# Designing a minibinder for 5-carboxymethyl-2-hydroxymuconate delta-isomerase

The target is 5-carboxymethyl-2-hydroxymuconate delta-isomerase, a bacterial enzyme from Pseudomonadota. Its binding site combines two short helical stretches with neighboring loops, rich in histidines and acidic residues.

Target sequence: MPNVIIEVSHDHLISQPDNLLARVNDTLWQSGNFKLQSDIKSRIYYPNHALVGLTDSGDEAFVMAHFYLMPGRDDATIQSLAQRIADAIKAHLQQFESEVPVGSLQICVNSTTLSANYVKQYVEFK

Starting binder, 85 residues: NPNLTPEERHRAERDRRFNRAVLRRQLRLLEAAAPSATGQQRRDNESDIRTVIRLLGMVDAQQDPDDVYAQFIALLRAIHARAQQ

Predicted complex (target, then binder):
Amino acid sequence: MPNVIIEVSHDHLISQPDNLLARVNDTLWQSGNFKLQSDIKSRIYYPNHALVGLTDSGDEAFVMAHFYLMPGRDDATIQSLAQRIADAIKAHLQQFESEVPVGSLQICVNSTTLSANYVKQYVEFK
Amino acid sequence: NPNLTPEERHRAERDRRFNRAVLRRQLRLLEAAAPSATGQQRRDNESDIRTVIRLLGMVDAQQDPDDVYAQFIALLRAIHARAQQ
């Protein structure tokens, strides 16, 4: 842990998605809150259907990031990490703003602390 | 295309809906700017409107949504570049 699951209302909204994931993992790593770079895992998904509000105007979009981490950090630290994720997504969109086809985009980050029932195993393949 | 997997077919349909929505938005923006456009800005605006209408026709003809989108992004880049001058 940690894990970030990023949902984007359409895949065309994100230029160079591999670079976005790298930026998200980097800002989490640079926070000093994690011991191993390889514990930080992110992925991006695109739903088959998405809607902002009541009608599809073509003007509005969203990014919803689900941020999962182990218990033991205070709320201020969790909020700071969630803000780093939001800022990384915003910076990426601003870097590619000439390729963004919508007028506005909401960036939402939800943080979930896992229970003690979390299981992790490591496997190597030759 | 009958050779597409169900996932690829769903993605193509999703992409057509997205392309139509963002092209229609762009058309609304270009039409709203037309009364105040002068000189080269007016010629560019008229050319951009024709491009968006052509791309909407390609969506309606179910042409490759990735090709439609690539041409749309080229237009957006050109519009953005002119706005920075």
């Amino acid at each position: 842990m940690p894990n970030v699951i990023i949902e984007v209302s359409h895949d065309h909204l994100i230029s160079q998605p591999d670079n976005l994931l790298a930026r998200v993992n980097d800002t989490l790593w640079q926070s000093g809150n994690f011991k191993l770079q390889s514990d930080i895992k992110s992925r991006i998904y695109y739903p088959n259907h998405a809607l902002v509000g009541l009608t599809d105007s073509g003007d509005e979009a969203f990014v919803m990031a689900h941020f999962y981490l182990m218990p033991g950090r205070d709320d201020a630290t969790i909020q700071s990490l969630a803000q780093r994720i939001a800022d990384a997504i915003k910076a990426h969109l601003q870097q590619f703003e000439s390729e963004v086809p919508v007028g506005s985009l909401q960036i939402c980050v939800n943080s979930t602390t896992l229970s003690a029932n979390y299981v992790k195993q490591y496997v190597e393949f030759k | 295309n009958p050779n597409l997997t169900p996932e690829e077919r769903h993605r193509a349909e999703r992409d057509r809906r997205f392309n139509r929505a963002v092209l229609r938005r762009q058309l609304r923006l270009l039409e709203a700017a037309a009364p105040s456009a002068t000189g080269q800005q007016r010629r560019d605006n008229e050319s951009d409107i024709r491009t968006v209408i052509r791309l909407l026709g390609m969506v309606d003809a179910q042409q490759d949504p990735d090709d439609v989108y690539a041409q749309f992004i080229a237009l957006l880049r050109a519009i953005h570049a002119r706005a920075q001058q």

Every structure and outcome here is a computed prediction, untested by experiment. Each trial makes replacements in the running best, initially the starting binder, and is judged against it.

## The first helix and the surface around target Pro101

What do V22Y, R28Y and L76S do together? Binder Val22 and Leu76 rest against target Pro101, while Arg28 hydrogen-bonds to the backbone of target Ser57. The combination is predicted to weaken binding, and the binder has no reliable placement. Changing two of the proline's neighbors may disturb the fit, though no single replacement can be blamed.

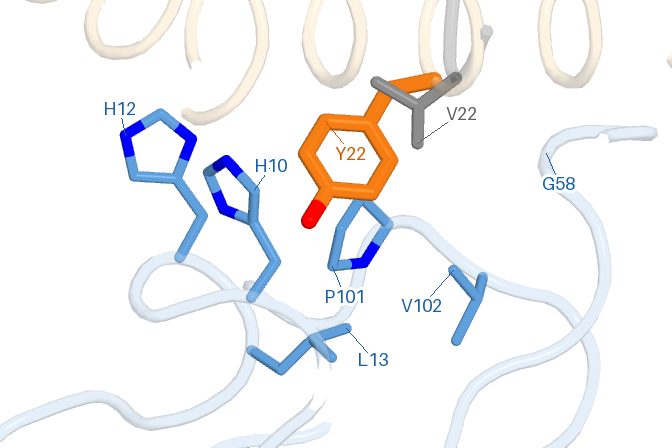
V22Y is overlaid on the earlier pose near target Gly58, Pro101 and Val102, with the old side chain gray, the new one orange and target residues blue. Only one of the repeated predictions is pictured each time, with dashes for its possible hydrogen bonds; a bond that most other predictions lack is treated as absent in the text.

Can serine stand in at position 18, as F18S? The binder's phenylalanine lies against target His10, His12, Leu13 and Pro101. This replacement is computed to be unfavorable, leaving the docking uncertain. A small polar side chain probably cannot cover the surface the ring spans.

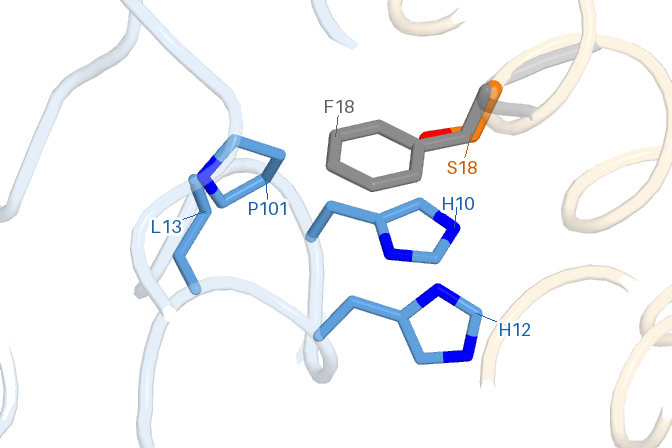
F18S is overlaid on the earlier pose beside target His10, His12, Leu13 and Pro101.

How does the binder respond to R14L, A21R and R77S? Its Arg14 touches target His10 and Asn48 and forms a salt bridge with Asp11. Its Ala21 grazes target residues 56–58, and Arg77 pairs with target Glu99. Weaker binding is predicted, with no dependable pose. Removing both salt-bridging arginines is a plausible cause.

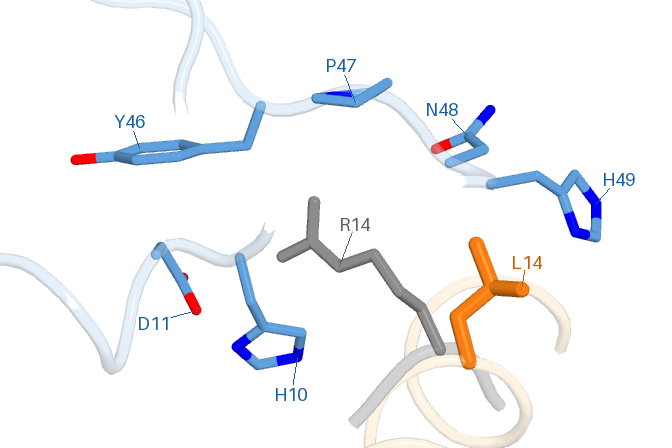
R14L is overlaid on the earlier pose near target His10, Asp11 and Asn48.

What about V22L alone, where the binder's valine meets target Pro101? It is predicted to weaken binding, and the complex cannot be placed with confidence. Leucine is similarly hydrophobic but reaches farther, so space here may be limited.

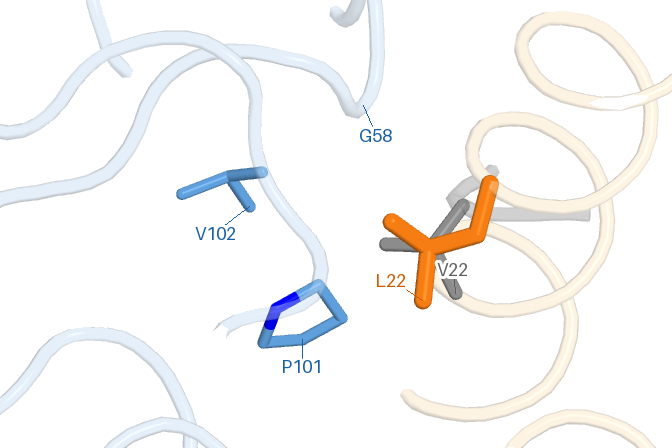
V22L appears with target Gly58, Pro101 and Val102.

Where do F18W, R28K and R77A lead? Binder Phe18 spans target His10, His12, Leu13 and Pro101, Arg28 bonds to target Ser57, and Arg77 pairs with target Glu99. The set is computed to be unfavorable and yields no trustworthy pose. The larger ring may fit poorly, but alanine also removes a charge partner.

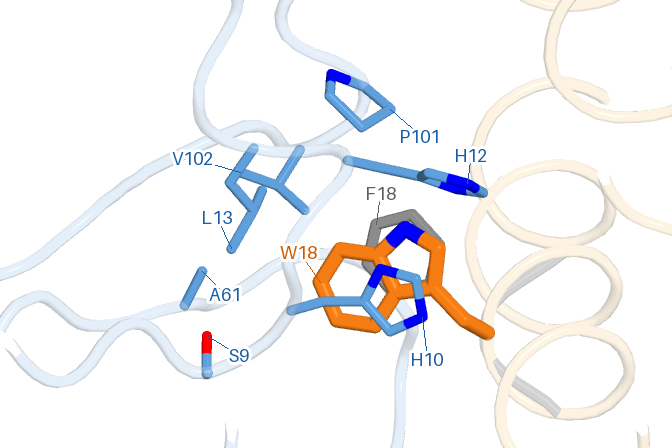
F18W is overlaid on the earlier pose among target His10, His12, Leu13 and Pro101.

What follows from R17Q, R25V and I73V? Binder Arg17 hydrogen-bonds to target His49, and Ile73 touches target Glu99. Binder Arg25 lies along target Gly58, Asp59 and Val102, pairing with Asp59 and bonding to the Pro101 backbone. The prediction is weaker binding, without a settled pose. Valine has neither the reach nor the charge of Arg25, which may account for part of this.

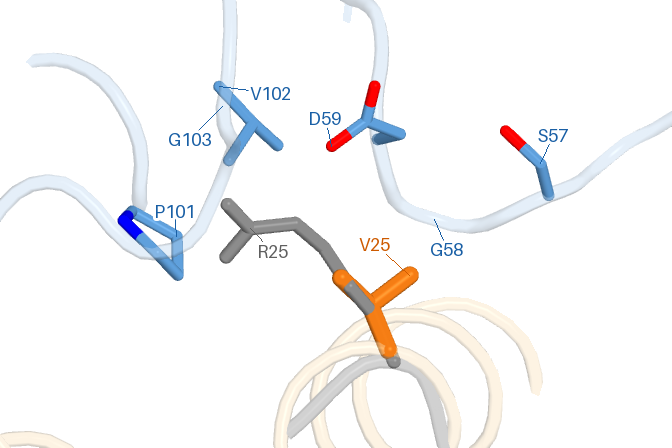
R25V is overlaid on the earlier pose near target Gly58, Asp59, Pro101 and Val102.

## The third helix and target residues 97–101

How do I73M, L76F and H80K fare? Binder Ile73 touches target Glu99, Leu76 touches target Pro101, and His80 contacts target Glu97 and Ser98, hydrogen-bonding to the former. Together they are predicted to strengthen binding greatly, and all three enter the running best.

Met73 now reaches target Pro101 as well as Glu99, Phe76 covers Val100 and Pro101, and Lys80 bonds to the Glu97 backbone while touching Ser98. Binder Tyr69 loses a hydrogen bond to the target His12 backbone, and Arg77 loses its packing against Glu99. Fuller nonpolar coverage of the proline probably outweighs these losses, though the credit belongs to the set.

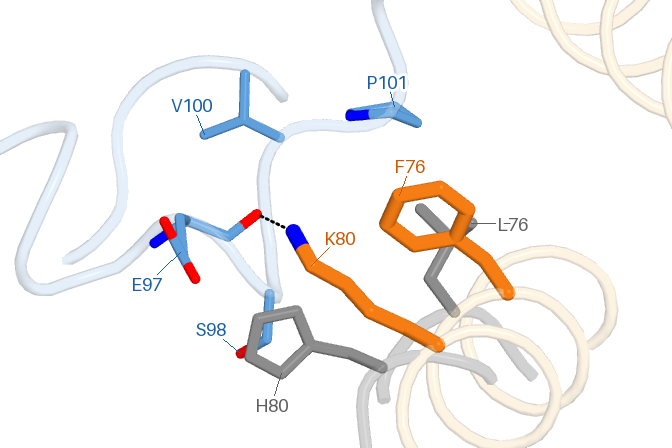
L76F and H80K are shown with target Glu97, Ser98, Val100 and Pro101.

Does R77K matter, given the binder arginine's salt bridge to target Glu99? The replacement is computed to be favorable and is carried forward. Lysine makes the same bridge, so the contacts do not explain the gain.

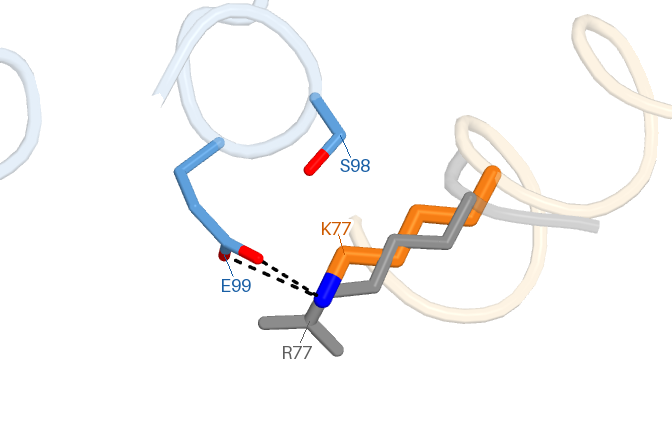
R77K is drawn beside target Ser98 and Glu99.

## The first helix and the target's loops

What happens with F18L, V22I and R25E? Binder Phe18 covers the patch between target His10 and Pro101, Val22 now only brushes target Gly58, Pro101 and Val102, and Arg25 pairs with target Asp59. Binding is predicted to weaken sharply, and no reliable pose emerges. Glutamate would face a like charge at Asp59, while leucine offers less surface than phenylalanine. Either could contribute.

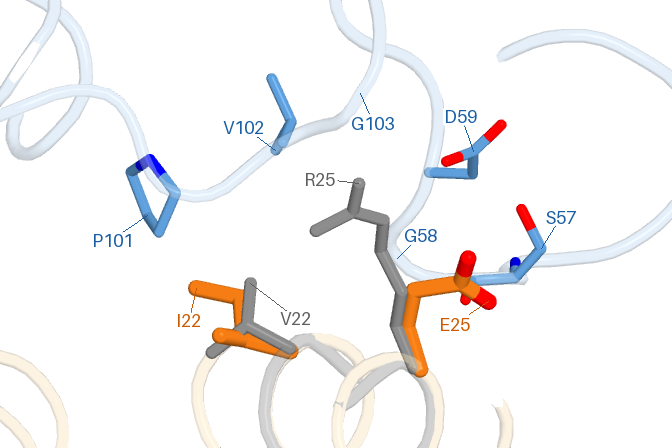
R25E and V22I are overlaid on the earlier pose near target Gly58, Asp59, Pro101 and Val102.

What is the effect of D15Y, R17Y and R28S? Binder Asp15 hydrogen-bonds to target His10, close to the like-charged Asp11. Binder Arg17 now bonds to the target Asn48 backbone and touches His49, and Arg28 bonds to target Ser57. The trio is computed to be highly unfavorable.

New contacts do form: Tyr15 meets target residues 10–12 and hydrogen-bonds to Asp11, Tyr17 bonds to target Asp56, binder His10 engages target Asn48 and His49, and Phe18 reaches target Val102. However, Ser28 has no lasting partner, Arg14 loses target His10 and its Asp11 salt bridge, and Arg25 leaves target Gly58. The new contacts seem to displace more valuable ones.

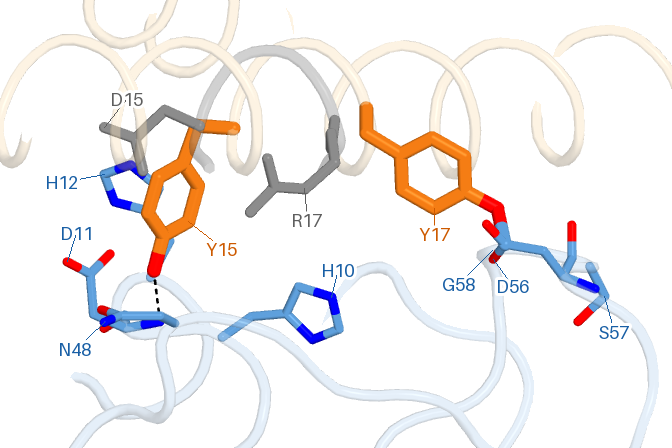
D15Y and R17Y appear with target His10, Asp11, His12, Asn48 and Asp56.

And D15S, A21P and R25I? Binder Asp15 bonds to target His10, Ala21 skims target residues 56–58, and Arg25 bridges to target Asp59. These are predicted to weaken binding severely, with the docking unresolved. Proline tends to disrupt helices and isoleucine cannot form a salt bridge, so there are several suspects.

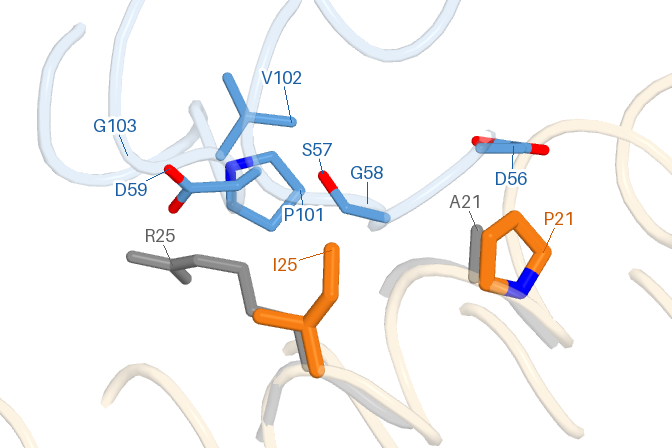
R25I and A21P are overlaid on the earlier pose near target Asp56, Gly58, Asp59 and Pro101.

What comes of H10I, M58Q and Q62E? The binder's His10 makes only glancing contact with target Asn48, while its Met58, in the second helix, and Gln62, in a loop, make no sustained contact. The set is predicted to strengthen binding and joins the running best. Ile10 settles against target Asn48, and the other two remain off the interface. That closer fit may help, but effects on the binder's own fold or charge cannot be excluded.

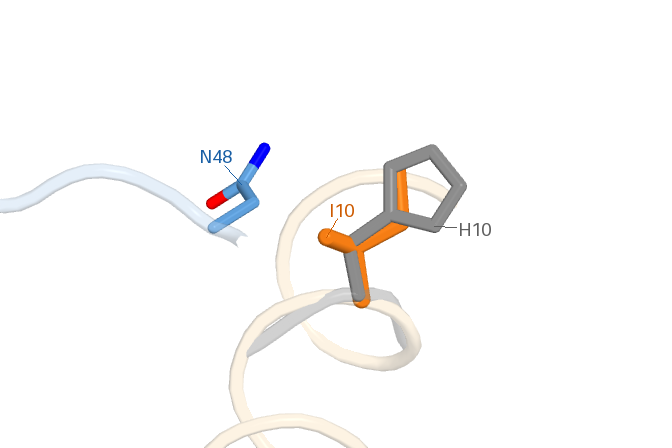
H10I is shown next to target Asn48.

## Target Glu99, Asn48 and their surroundings

How does M73W play out, where the binder's methionine touches target Glu99 and Pro101? It is computed to be strongly unfavorable. Tryptophan keeps only the Glu99 contact, and binder Lys77 loses its salt bridge. The rigid ring probably cannot follow methionine's path to the proline and may crowd the lysine.

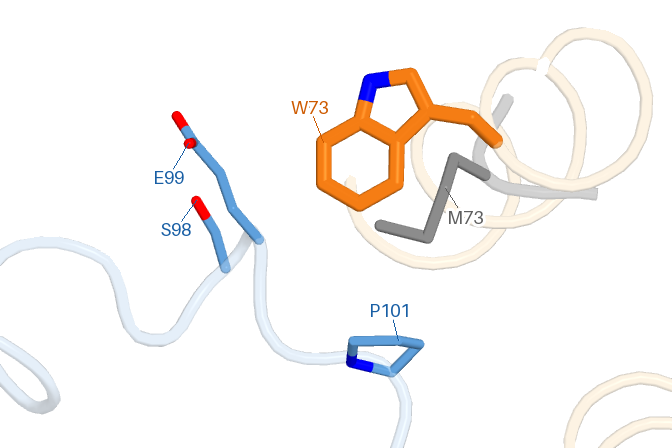
M73W is drawn with target Ser98, Glu99 and Pro101.

What does R17F do at a binder position that bonds to the target Asn48 backbone? Binding is predicted to weaken. The ring lies against target Asp56, and binder Arg28 gains a salt bridge to target Asp59. Apparently neither makes up for the lost hydrogen bond and positive charge.

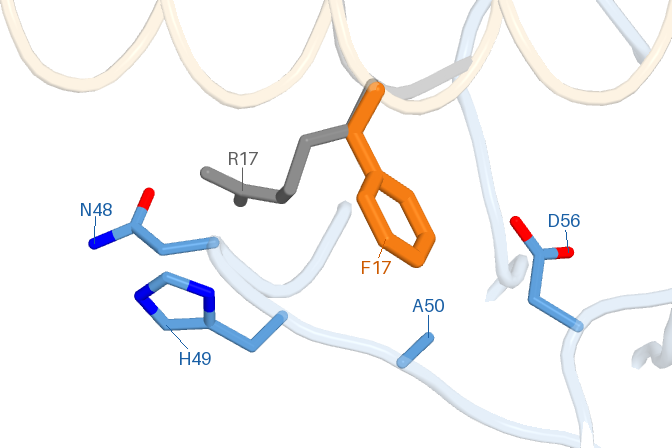
R17F appears near target Asn48, His49 and Asp56.

What if R17L, R28L and M73W are combined? The binder's arginines bond to the backbones of target Asn48 and Ser57, and its methionine meets target Glu99 and Pro101. The result is computed to be very unfavorable, with no credible placement. M73W is already costly alone, and leucine side chains cannot supply the hydrogen bonds.

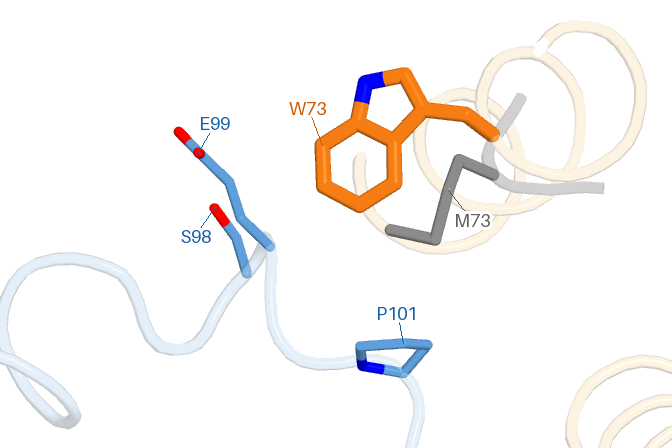
M73W is shown beside target Ser98, Glu99 and Pro101.

## Target residues 10–13 and nearby Pro101

How do R17K, F18M and F76M compare with the running best? Binder Arg17 bonds to target Asn48, both phenylalanines touch target Pro101, and Phe76 also covers Val100. Much weaker binding is predicted, and the pose is uncertain. Flexible methionines may cover the proline less well than flat rings, although the lysine could also matter.

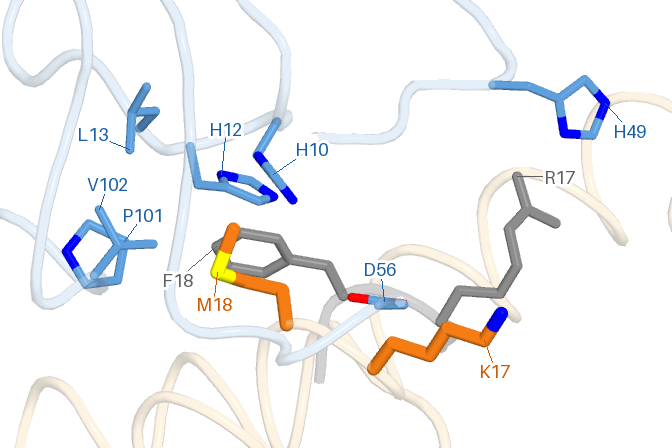
F18M and R17K are drawn with target His10, His12, Leu13, His49 and Pro101.

What changes with I10M, R28K and Y69L? Binder Ile10 touches target Asn48, Arg28 bonds to target Ser57, and Tyr69 lies against target His12 and Pro101. They are predicted to weaken binding substantially. Met10 retains Asn48 and Met73 gains target His12, but Lys28 finds no regular partner and Leu69 keeps only His12. The lost hydrogen bond and proline contact are the likely costs.

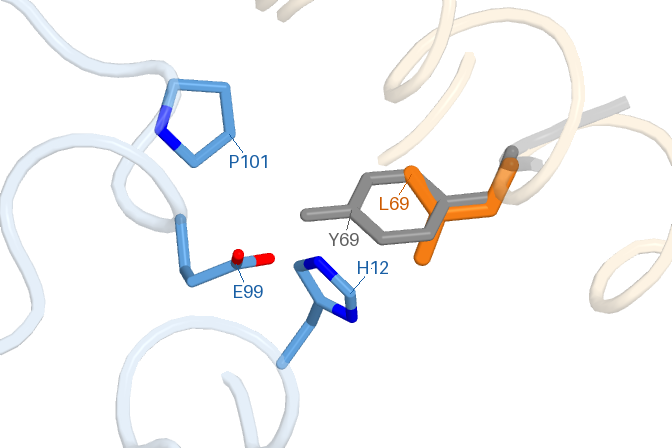
Y69L appears with target His12, Glu99 and Pro101.

What about R11V, at a binder arginine paired with target Asp11? Predicted binding is essentially unchanged, and the running best keeps arginine. Valine makes no persistent contact, so this bridge seems dispensable, perhaps because binder Arg14 also pairs with Asp11.

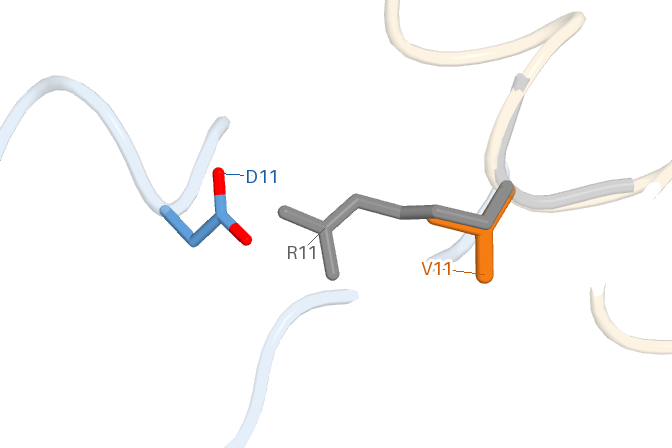
R11V is shown beside target Asp11.

How does the interface take R11L, F18H and K80Y? Binder Arg11 pairs with target Asp11, Phe18 spans target His10, His12, Leu13 and Pro101, and Lys80 now just grazes target Glu97 and Ser98. The combination is computed to be markedly unfavorable and lacks a dependable pose. Since position 11 tolerates valine, the smaller, more polar ring at 18 is a reasonable suspect, though it is not tested alone.

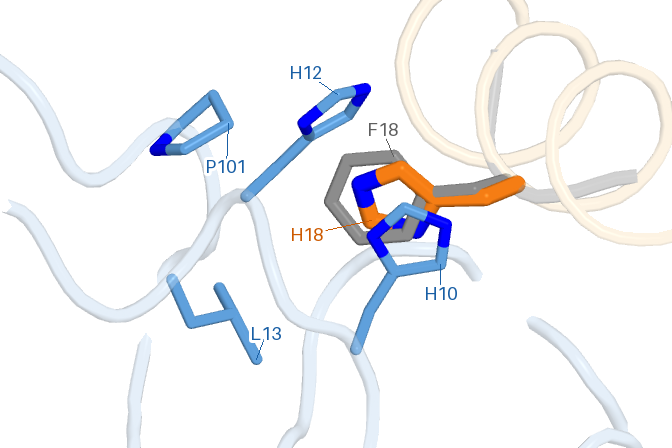
F18H is overlaid on the earlier pose near target His10, His12, Leu13 and Pro101.

## The whole interface

The best design overall carries H10I, M58Q, Q62E, I73M, L76F, R77K and H80K. It is predicted to bind far more strongly than the starting binder, with a confidently modelled interface.

Its sequence: NPNLTPEERIRAERDRRFNRAVLRRQLRLLEAAAPSATGQQRRDNESDIRTVIRLLGQVDAEQDPDDVYAQFMALFKAIKARAQQ

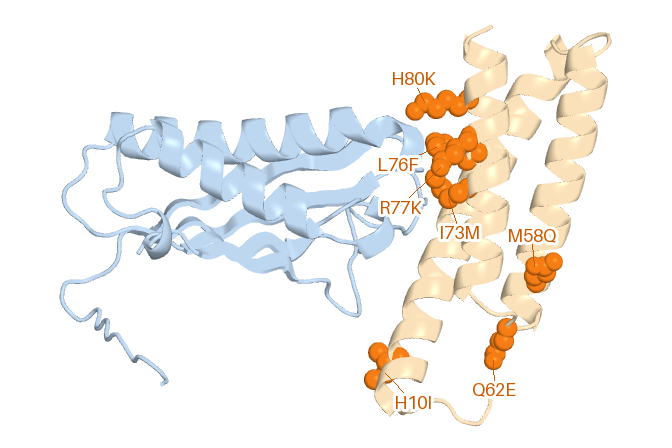
The final complex shows the target in pale blue, the binder in pale orange and side chains that differ from the start as orange spheres.

The predictions favor a largely aromatic cluster around target Pro101, built from binder Phe18, Tyr69, Phe72, Phe76 and the flexible Met73. Phe18 also ties this cluster to target His10, His12 and Leu13. Nearby, position 22 does best as a compact valine, and at the edge Ile10 fits against target Asn48.

Around that center, they favor positive side chains facing the target's acids: Arg14 at Asp11, Arg25 at Asp59 and Lys77 at Glu99. Binder Arg17 and Arg28 supply hydrogen bonds to the loop backbones at target Asn48 and Ser57, while Arg11 appears optional. The evidence for Arg14, Arg25 and Arg28 comes only from combined replacements, and position 72 is never varied.

The predictions argue against serine at binder position 18, leucine at 22, phenylalanine at 17 and tryptophan at 73, and against gaining new contacts at the expense of those around target Pro101.